# Nanobody design against cellular retinoic acid-binding protein 2-like

The target is cellular retinoic acid-binding protein 2-like, from Neoptera.

Target sequence: MASLVGNYQHVKNENLDEYFKVIGVPYIPRKMMSMTSPRLEISKAEDDKWSIRIITMMRTVELTFKIGEEFEESMPAGVTLKNVASLEEDGSLVIKSEGPNNTKVTRKYDLQDDQIILTMTHEESGIAAKRYFQKIP

Starting nanobody, numbered sequentially along the chain: QVQLVESGGGLVQPRGSLRLSCAASGFLLSDFWTSWYRQAPGKEREMVSTISAGDGRTNYSDSVKGRFTISRDNAKNTVYLHMNSLKPEDTAVYYCNAEYYLISPWGQGTQVTVSS

Structure prediction before any mutation:
Amino acid sequence: MASLVGNYQHVKNENLDEYFKVIGVPYIPRKMMSMTSPRLEISKAEDDKWSIRIITMMRTVELTFKIGEEFEESMPAGVTLKNVASLEEDGSLVIKSEGPNNTKVTRKYDLQDDQIILTMTHEESGIAAKRYFQKIP
Amino acid sequence: QVQLVESGGGLVQPRGSLRLSCAASGFLLSDFWTSWYRQAPGKEREMVSTISAGDGRTNYSDSVKGRFTISRDNAKNTVYLHMNSLKPEDTAVYYCNAEYYLISPWGQGTQVTVSS
């Protein structure tokens, strides 16, 4: 099974603005985030700790976690997400997140050939977006 | 299109006071986590103070706690850093940064010099 570990460059989005709108991102940050073209670094250490780094010209956001163990993610405006990551039988990595007001979102990283497709789903509405990343050296 | 502009820096004597301003255009600071950073010659940039999006919760580094106050004026779309009891160690270029997840615009900085 092909590994998600690697470096990837953003190439395109689908429905990203509608996803950000439904999860409550204010108008201006929503437009700015939709214009980003991040690099994605996925790594796994010897102790099975995963790292996902999302890198733009402005900053790097890093998620560090072990499969099955809850981890917290600090978001803007003091929001904290409670996350659990799992590996699916098809090799995709899924992060299920719960935020304030019982908001639930899922981030799924699928490897297809040399691309990662990140699908972000707002569970209550079913509205989803995709970001596409091409593997780079 | 989006811009942060710092102002209010200058030369000040020890134990003096200064107010820095960070004015935003193209976006609302109330939507962003806003921070003041500073960088002295030969040192790494360090966080000084933060104010959260929305409710405006504040935080301060230990080196400025009790002397500096961060505030936001939503009507003017401006964040301030009120600096009191200034020390030569506060000499630095002060930068404003606004942050929302992947986006983090910076200003160009304003020089603060506290005479020794």

All structures and effects described here come from computation, not from experiment.

Design 1. The edit S104K, in CDR3, is predicted to impair binding. The binder's S104 lies against target M58 and R59, whereas the lysine variant cannot be placed on the target with confidence. A long, positive side chain may be hard to fit beside an arginine. The starting design remains the incumbent.

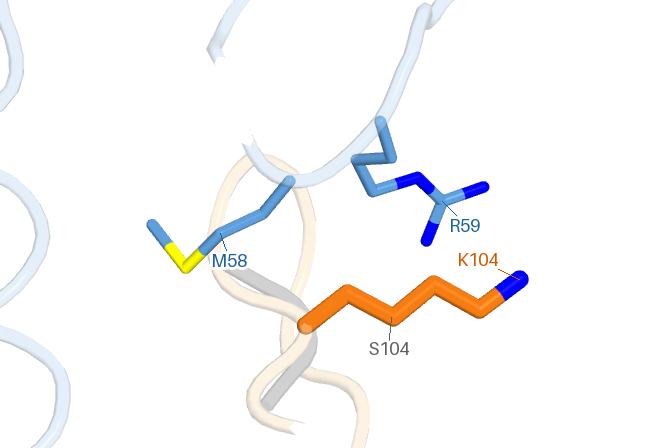
S104K beside target M58 and R59, with the old side chain in gray, the new one in orange and target residues in blue. Here and below, any dashes link polar atoms that lie close in one sampled model; the description keeps to bonds found in a majority of the models.

Design 2. F27M in CDR1 and Y100T in CDR3 together give a large predicted loss. In the incumbent, F27 touches target I28, and Y100 covers a nonpolar patch formed by target V25, P26, P29, M33 and P76. The variant has no reliable binding mode. Threonine is probably too small to replace the ring, but this design cannot separate the two edits, and neither is kept.

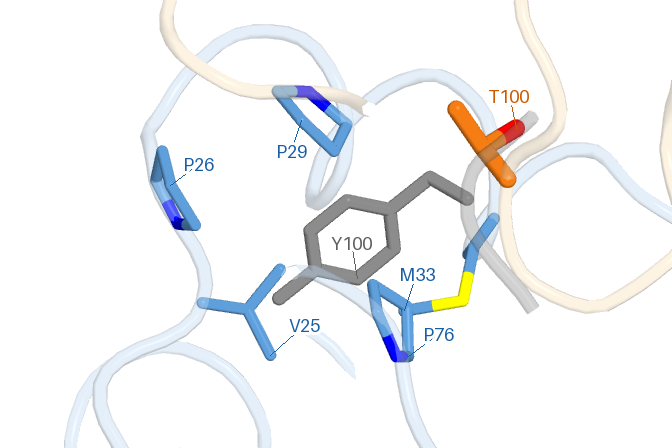
Y100T laid onto the earlier design's pose, with target V25, P26, P29, M33 and P76.

Design 3. With W33R, in CDR1, predicted binding is improved. The tryptophan only grazes target A77 and G78, and the arginine has no consistent partner on the target, so the contacts do not explain the gain. This design becomes the incumbent.

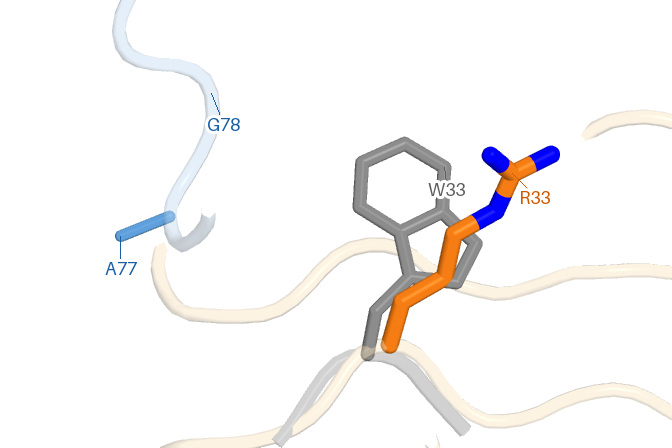
W33R near target A77 and G78.

Design 4. F27I is expected to make a much stronger binder. Where phenylalanine meets only target I28, isoleucine rests on both I28 and M32, suggesting that a compact, branched side chain fits this hydrophobic helix surface better than a flat ring. Elsewhere, binder D31 picks up contact with target P29, while binder L102 loses a backbone hydrogen bond to target T56. The incumbent now carries W33R and F27I.

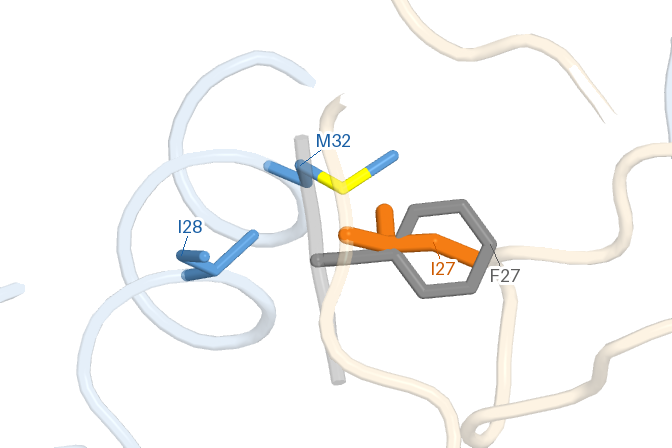
F27I beside target I28 and M32.

Design 5. For Y100S, predicted binding is sharply reduced. The tyrosine's packing against target V25, P26, P29, M33 and P76 gives way to a complex too uncertain to interpret. Serine retains a hydroxyl but has no ring, which points to the broad aromatic surface as the useful part of Y100. The edit is dropped.

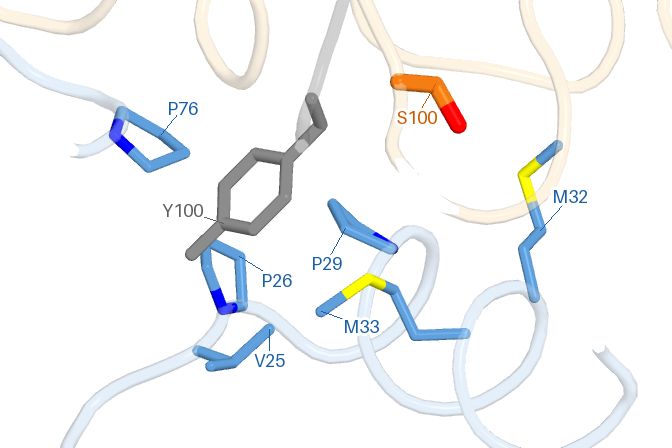
Y100S laid onto the earlier design's pose, with target V25, P26, P29, M32, M33 and P76.

Design 6. The CDR3 pair L102M and I103G is predicted to be strongly deleterious. In the incumbent, L102 sits among target M33, T36, I54, T56 and V61, and I103 leans on target M32 and M33. The variant docks differently: its M102 meets target I23, L81, T103 and V105, with a hydrogen bond between its backbone and that of I23, while its G103 only brushes target A77, V79 and N101. Changing two neighboring hydrophobic anchors probably undermines the original fit, though their shares are unknown. The incumbent stays.

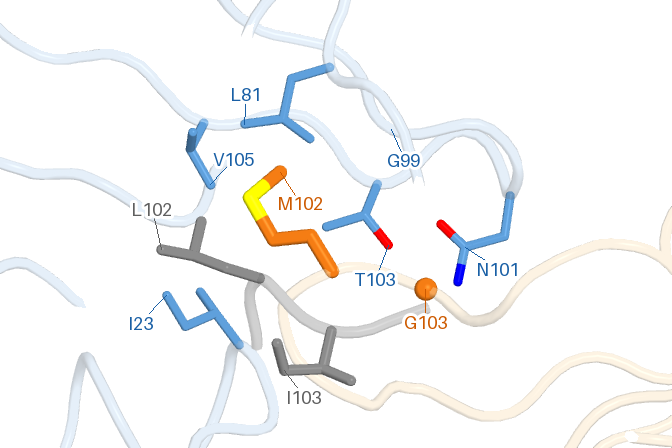
L102M and I103G, with the old binder laid onto the new pose, near target I23, L81, G99, N101, T103 and V105.

Design 7. D55S, in CDR2, leaves predicted binding essentially unchanged. Neither aspartate nor serine holds a contact with the target. A close approach between two positive residues, binder R33 and target R59, disappears without evident benefit. The edit is not adopted here.

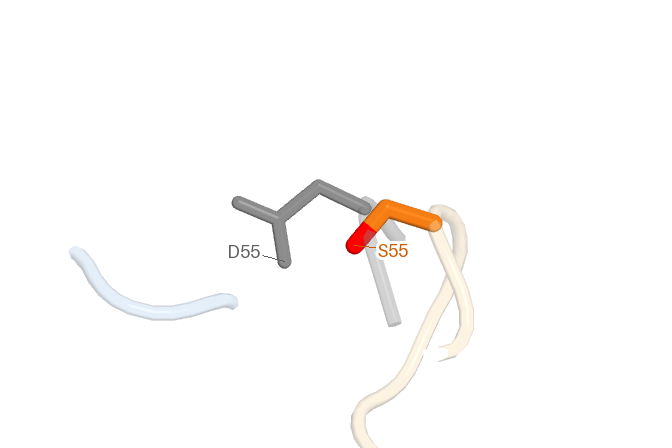
D55S, with no target residue close enough to be drawn.

Design 8. R57N, also in CDR2, is predicted to be neutral. The arginine just reaches target G78, and the asparagine makes no lasting contact. This peripheral position seems to have little to lose, and the incumbent is retained.

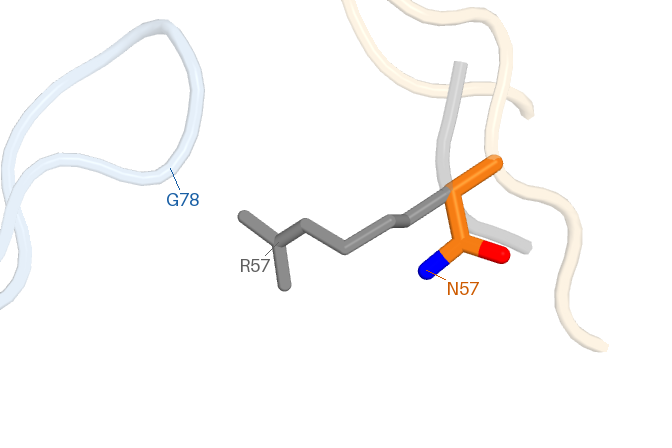
R57N near target G78.

Design 9. Y100E is predicted to impair binding severely. No dependable pose remains once the ring is taken off target V25, P26, P29, M33 and P76. Glutamate offers less nonpolar surface and would bring a charge to a patch with nothing to pair it with, a likely reason for the loss. The incumbent keeps Y100.

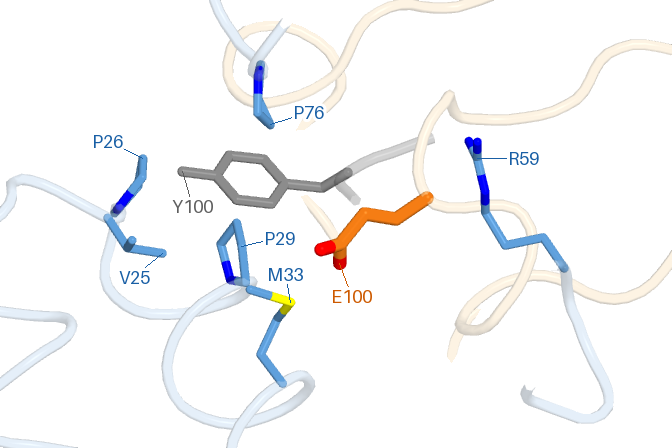
Y100E laid onto the earlier design's pose, with target V25, P26, P29, M33, R59 and P76.

Design 10. With S104H, the nanobody is expected to be a much weaker binder. Serine touches target R59 in the incumbent, and histidine touches both M58 and R59, so the extra contact does not account for the result. Taken with S104K, this suggests that the position accommodates a small side chain better than a large one. Serine stays.

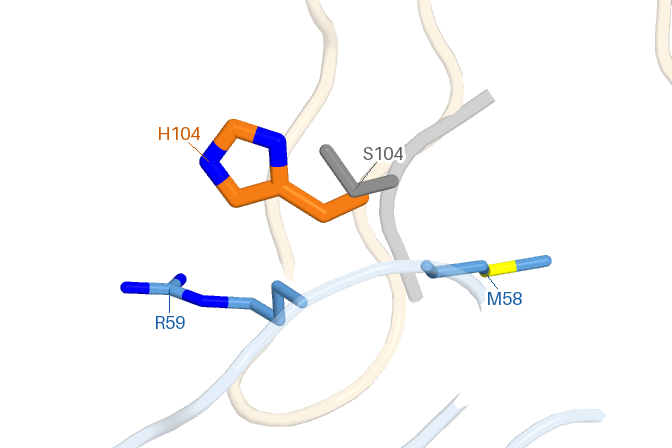
S104H beside target M58 and R59.

Design 11. After E99R, in CDR3, predicted binding is about the same. The glutamate packs against target R59 and forms a salt bridge with it; the arginine keeps the packing but puts like charges together. Binder R33 is no longer close to R59, which might offset some of the cost. The salt bridge appears dispensable, but the edit is not carried forward.

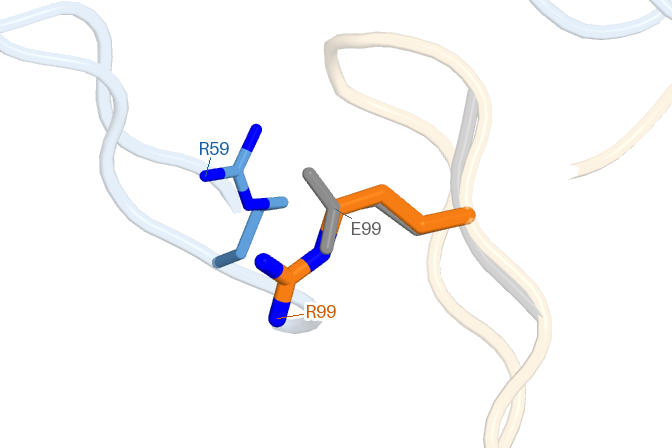
E99R beside target R59.

Design 12. Y100P brings a large predicted loss. The contacts with target V25, P26, P29, M33 and P76 are replaced by no clear binding mode. Proline is nonpolar, but it lacks tyrosine's reach and restricts the backbone. Like serine and glutamate, it probably cannot cover the patch, and the incumbent stands.

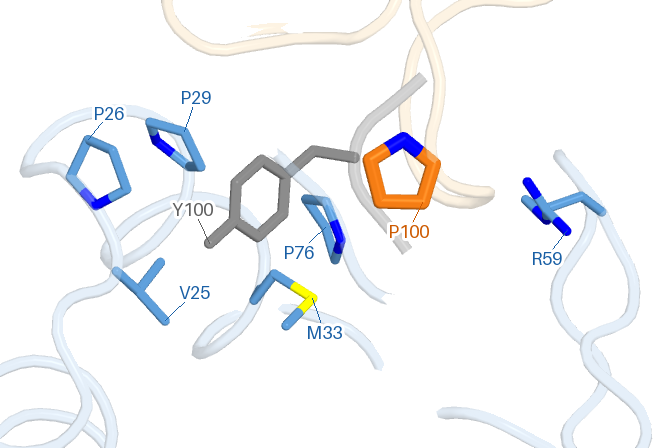
Y100P laid onto the earlier design's pose, with target V25, P26, P29, M33, R59 and P76.

Design 13. The CDR2 edit A53P is predicted to be neutral. Alanine and proline both rest on target A77, so either small nonpolar residue seems adequate against this loop. The incumbent keeps alanine.

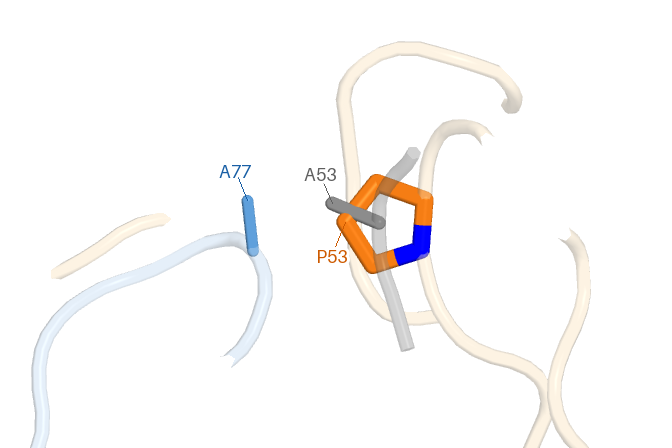
A53P beside target A77.

Design 14. When I27F is combined with Y101W in CDR3, predicted binding is greatly reduced. Binder position 27 keeps target I28 but gives up M32. At binder position 101, tryptophan preserves the contacts with target M33 and V61 and the backbone hydrogen bond to R59, while exchanging M75 for I54 and P76. Since I27F undoes the edit of design 4, it could explain much of the loss, leaving the effect of tryptophan unresolved. Both edits are discarded.

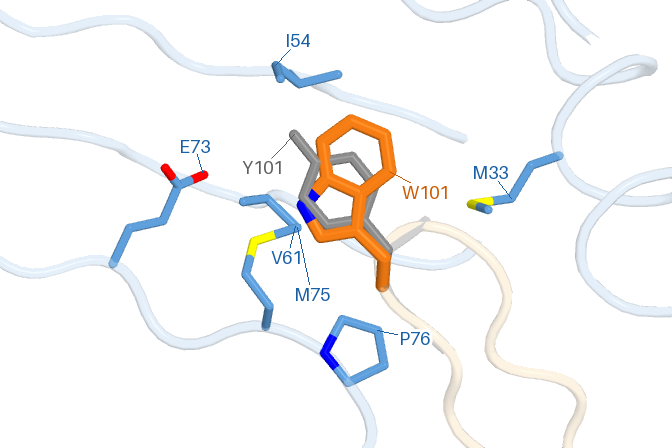
Y101W among target M33, I54, V61, E73, M75 and P76.

Design 15. Y100R together with L102V is predicted to be highly deleterious. The incumbent uses Y100 to cover the patch around target P26 and P29, and L102 to reach target M33, T36, I54, T56 and V61; the variant has no trustworthy pose. Arginine brings charge to a nonpolar surface and valine shortens an anchor. The other Y100 variants suggest that losing the ring could suffice, so little can be concluded about valine. Neither edit is retained.

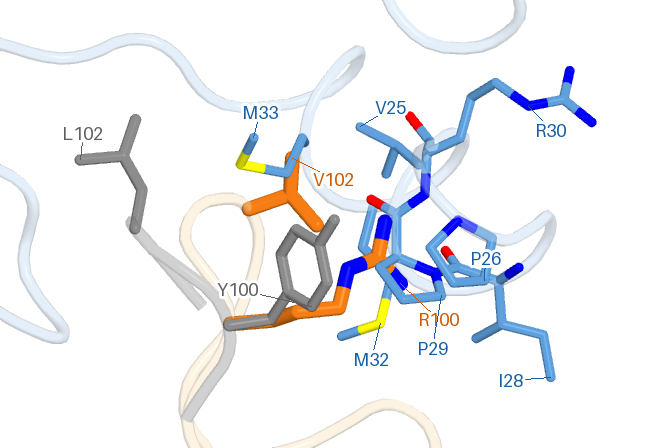
Y100R and L102V laid onto the earlier design's pose, with target V25, P26, I28, P29, R30, M32 and M33.

Design 16. D55S paired with P105F in CDR3 is predicted to improve binding. Proline only skims target M58, whereas phenylalanine packs against target M32, a favorable pairing of an aromatic ring with methionine. Binder S55 now lightly touches target A77. The binder also gains packing of R33 on target P76 and of S52 on target A77, plus a hydrogen bond between the backbones of A53 and target P76. It loses the packing of V2 on target M32, E99 on target R59 and Y101 on target M75. Because D55S alone is neutral in design 7, P105F is the likelier source of the gain, although the two may cooperate. Both edits pass into the new incumbent.

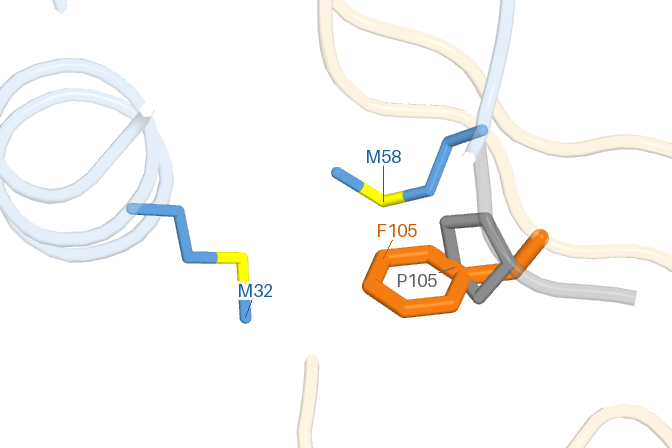
P105F near target M32 and M58.

Design 17. D31A in CDR1 with Y101K in CDR3 is expected to give a far weaker binder. In the incumbent, D31 rests on target P26 and P29, while Y101 contacts target M33, I54 and V61 and makes a backbone hydrogen bond to R59. The variant cannot be positioned reliably. Putting lysine into a hydrophobic site near an arginine is a plausible cause, but neither edit is tested alone. The incumbent is unchanged.

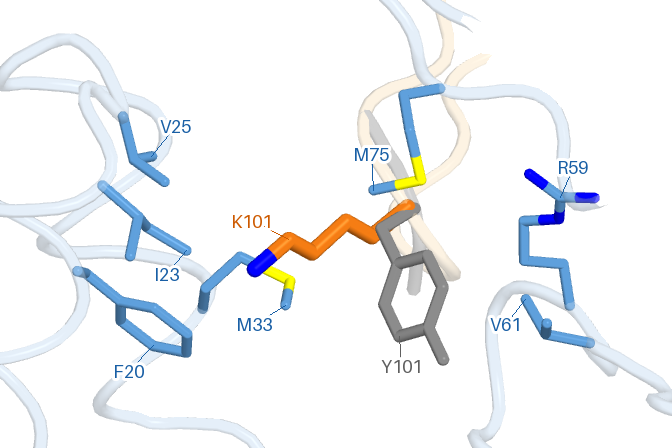
Y101K laid onto the earlier design's pose, with target F20, I23, V25, M33, R59, V61 and M75.

The best design overall is design 16, which carries F27I, W33R, D55S and P105F. Its interface is modelled with confidence, and it is expected to be a much stronger binder than the starting nanobody.

Final sequence: QVQLVESGGGLVQPRGSLRLSCAASGILLSDFRTSWYRQAPGKEREMVSTISAGSGRTNYSDSVKGRFTISRDNAKNTVYLHMNSLKPEDTAVYYCNAEYYLISFWGQGTQVTVSS

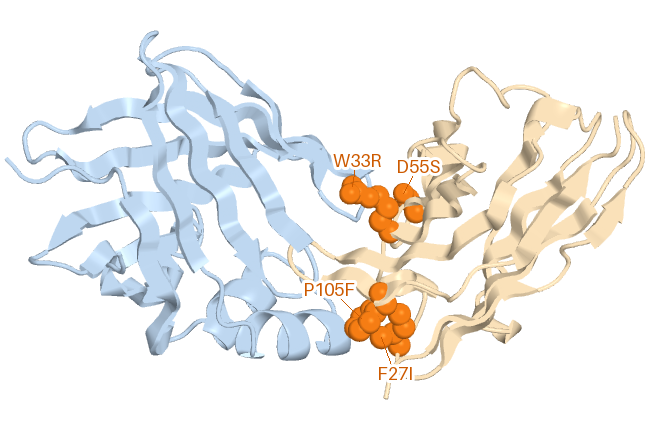
The final complex, with the target in pale blue, the binder in pale orange and the side chains that differ from the start as orange spheres.

The predictions favor a binder that presents a largely hydrophobic CDR3 to this target. The clearest requirement is a broad ring at binder position 100, where tyrosine covers target V25, P26, P29 and P76. Binder Y101, L102 and I103 supply aromatic and aliphatic packing around target M33, I54, V61 and M32, with backbone hydrogen bonds to R59 and T56, although their edits are only tested in pairs. A small residue is favored at binder position 104, beside target M58 and R59, and phenylalanine appears to suit position 105, against target M32.

In CDR1, the predictions prefer isoleucine to phenylalanine at position 27, although I27 shows no steady contact in the final model, and arginine to tryptophan at position 33, for reasons that remain unclear. Binder D31 and F32 rest against target P29. The edits tried at binder positions 53, 55 and 57 are tolerated, as is reversing the charge at 99. The changes to avoid are small or charged replacements for Y100, bulk at 104, and probably any edit that removes hydrophobic surface from positions 101 to 103.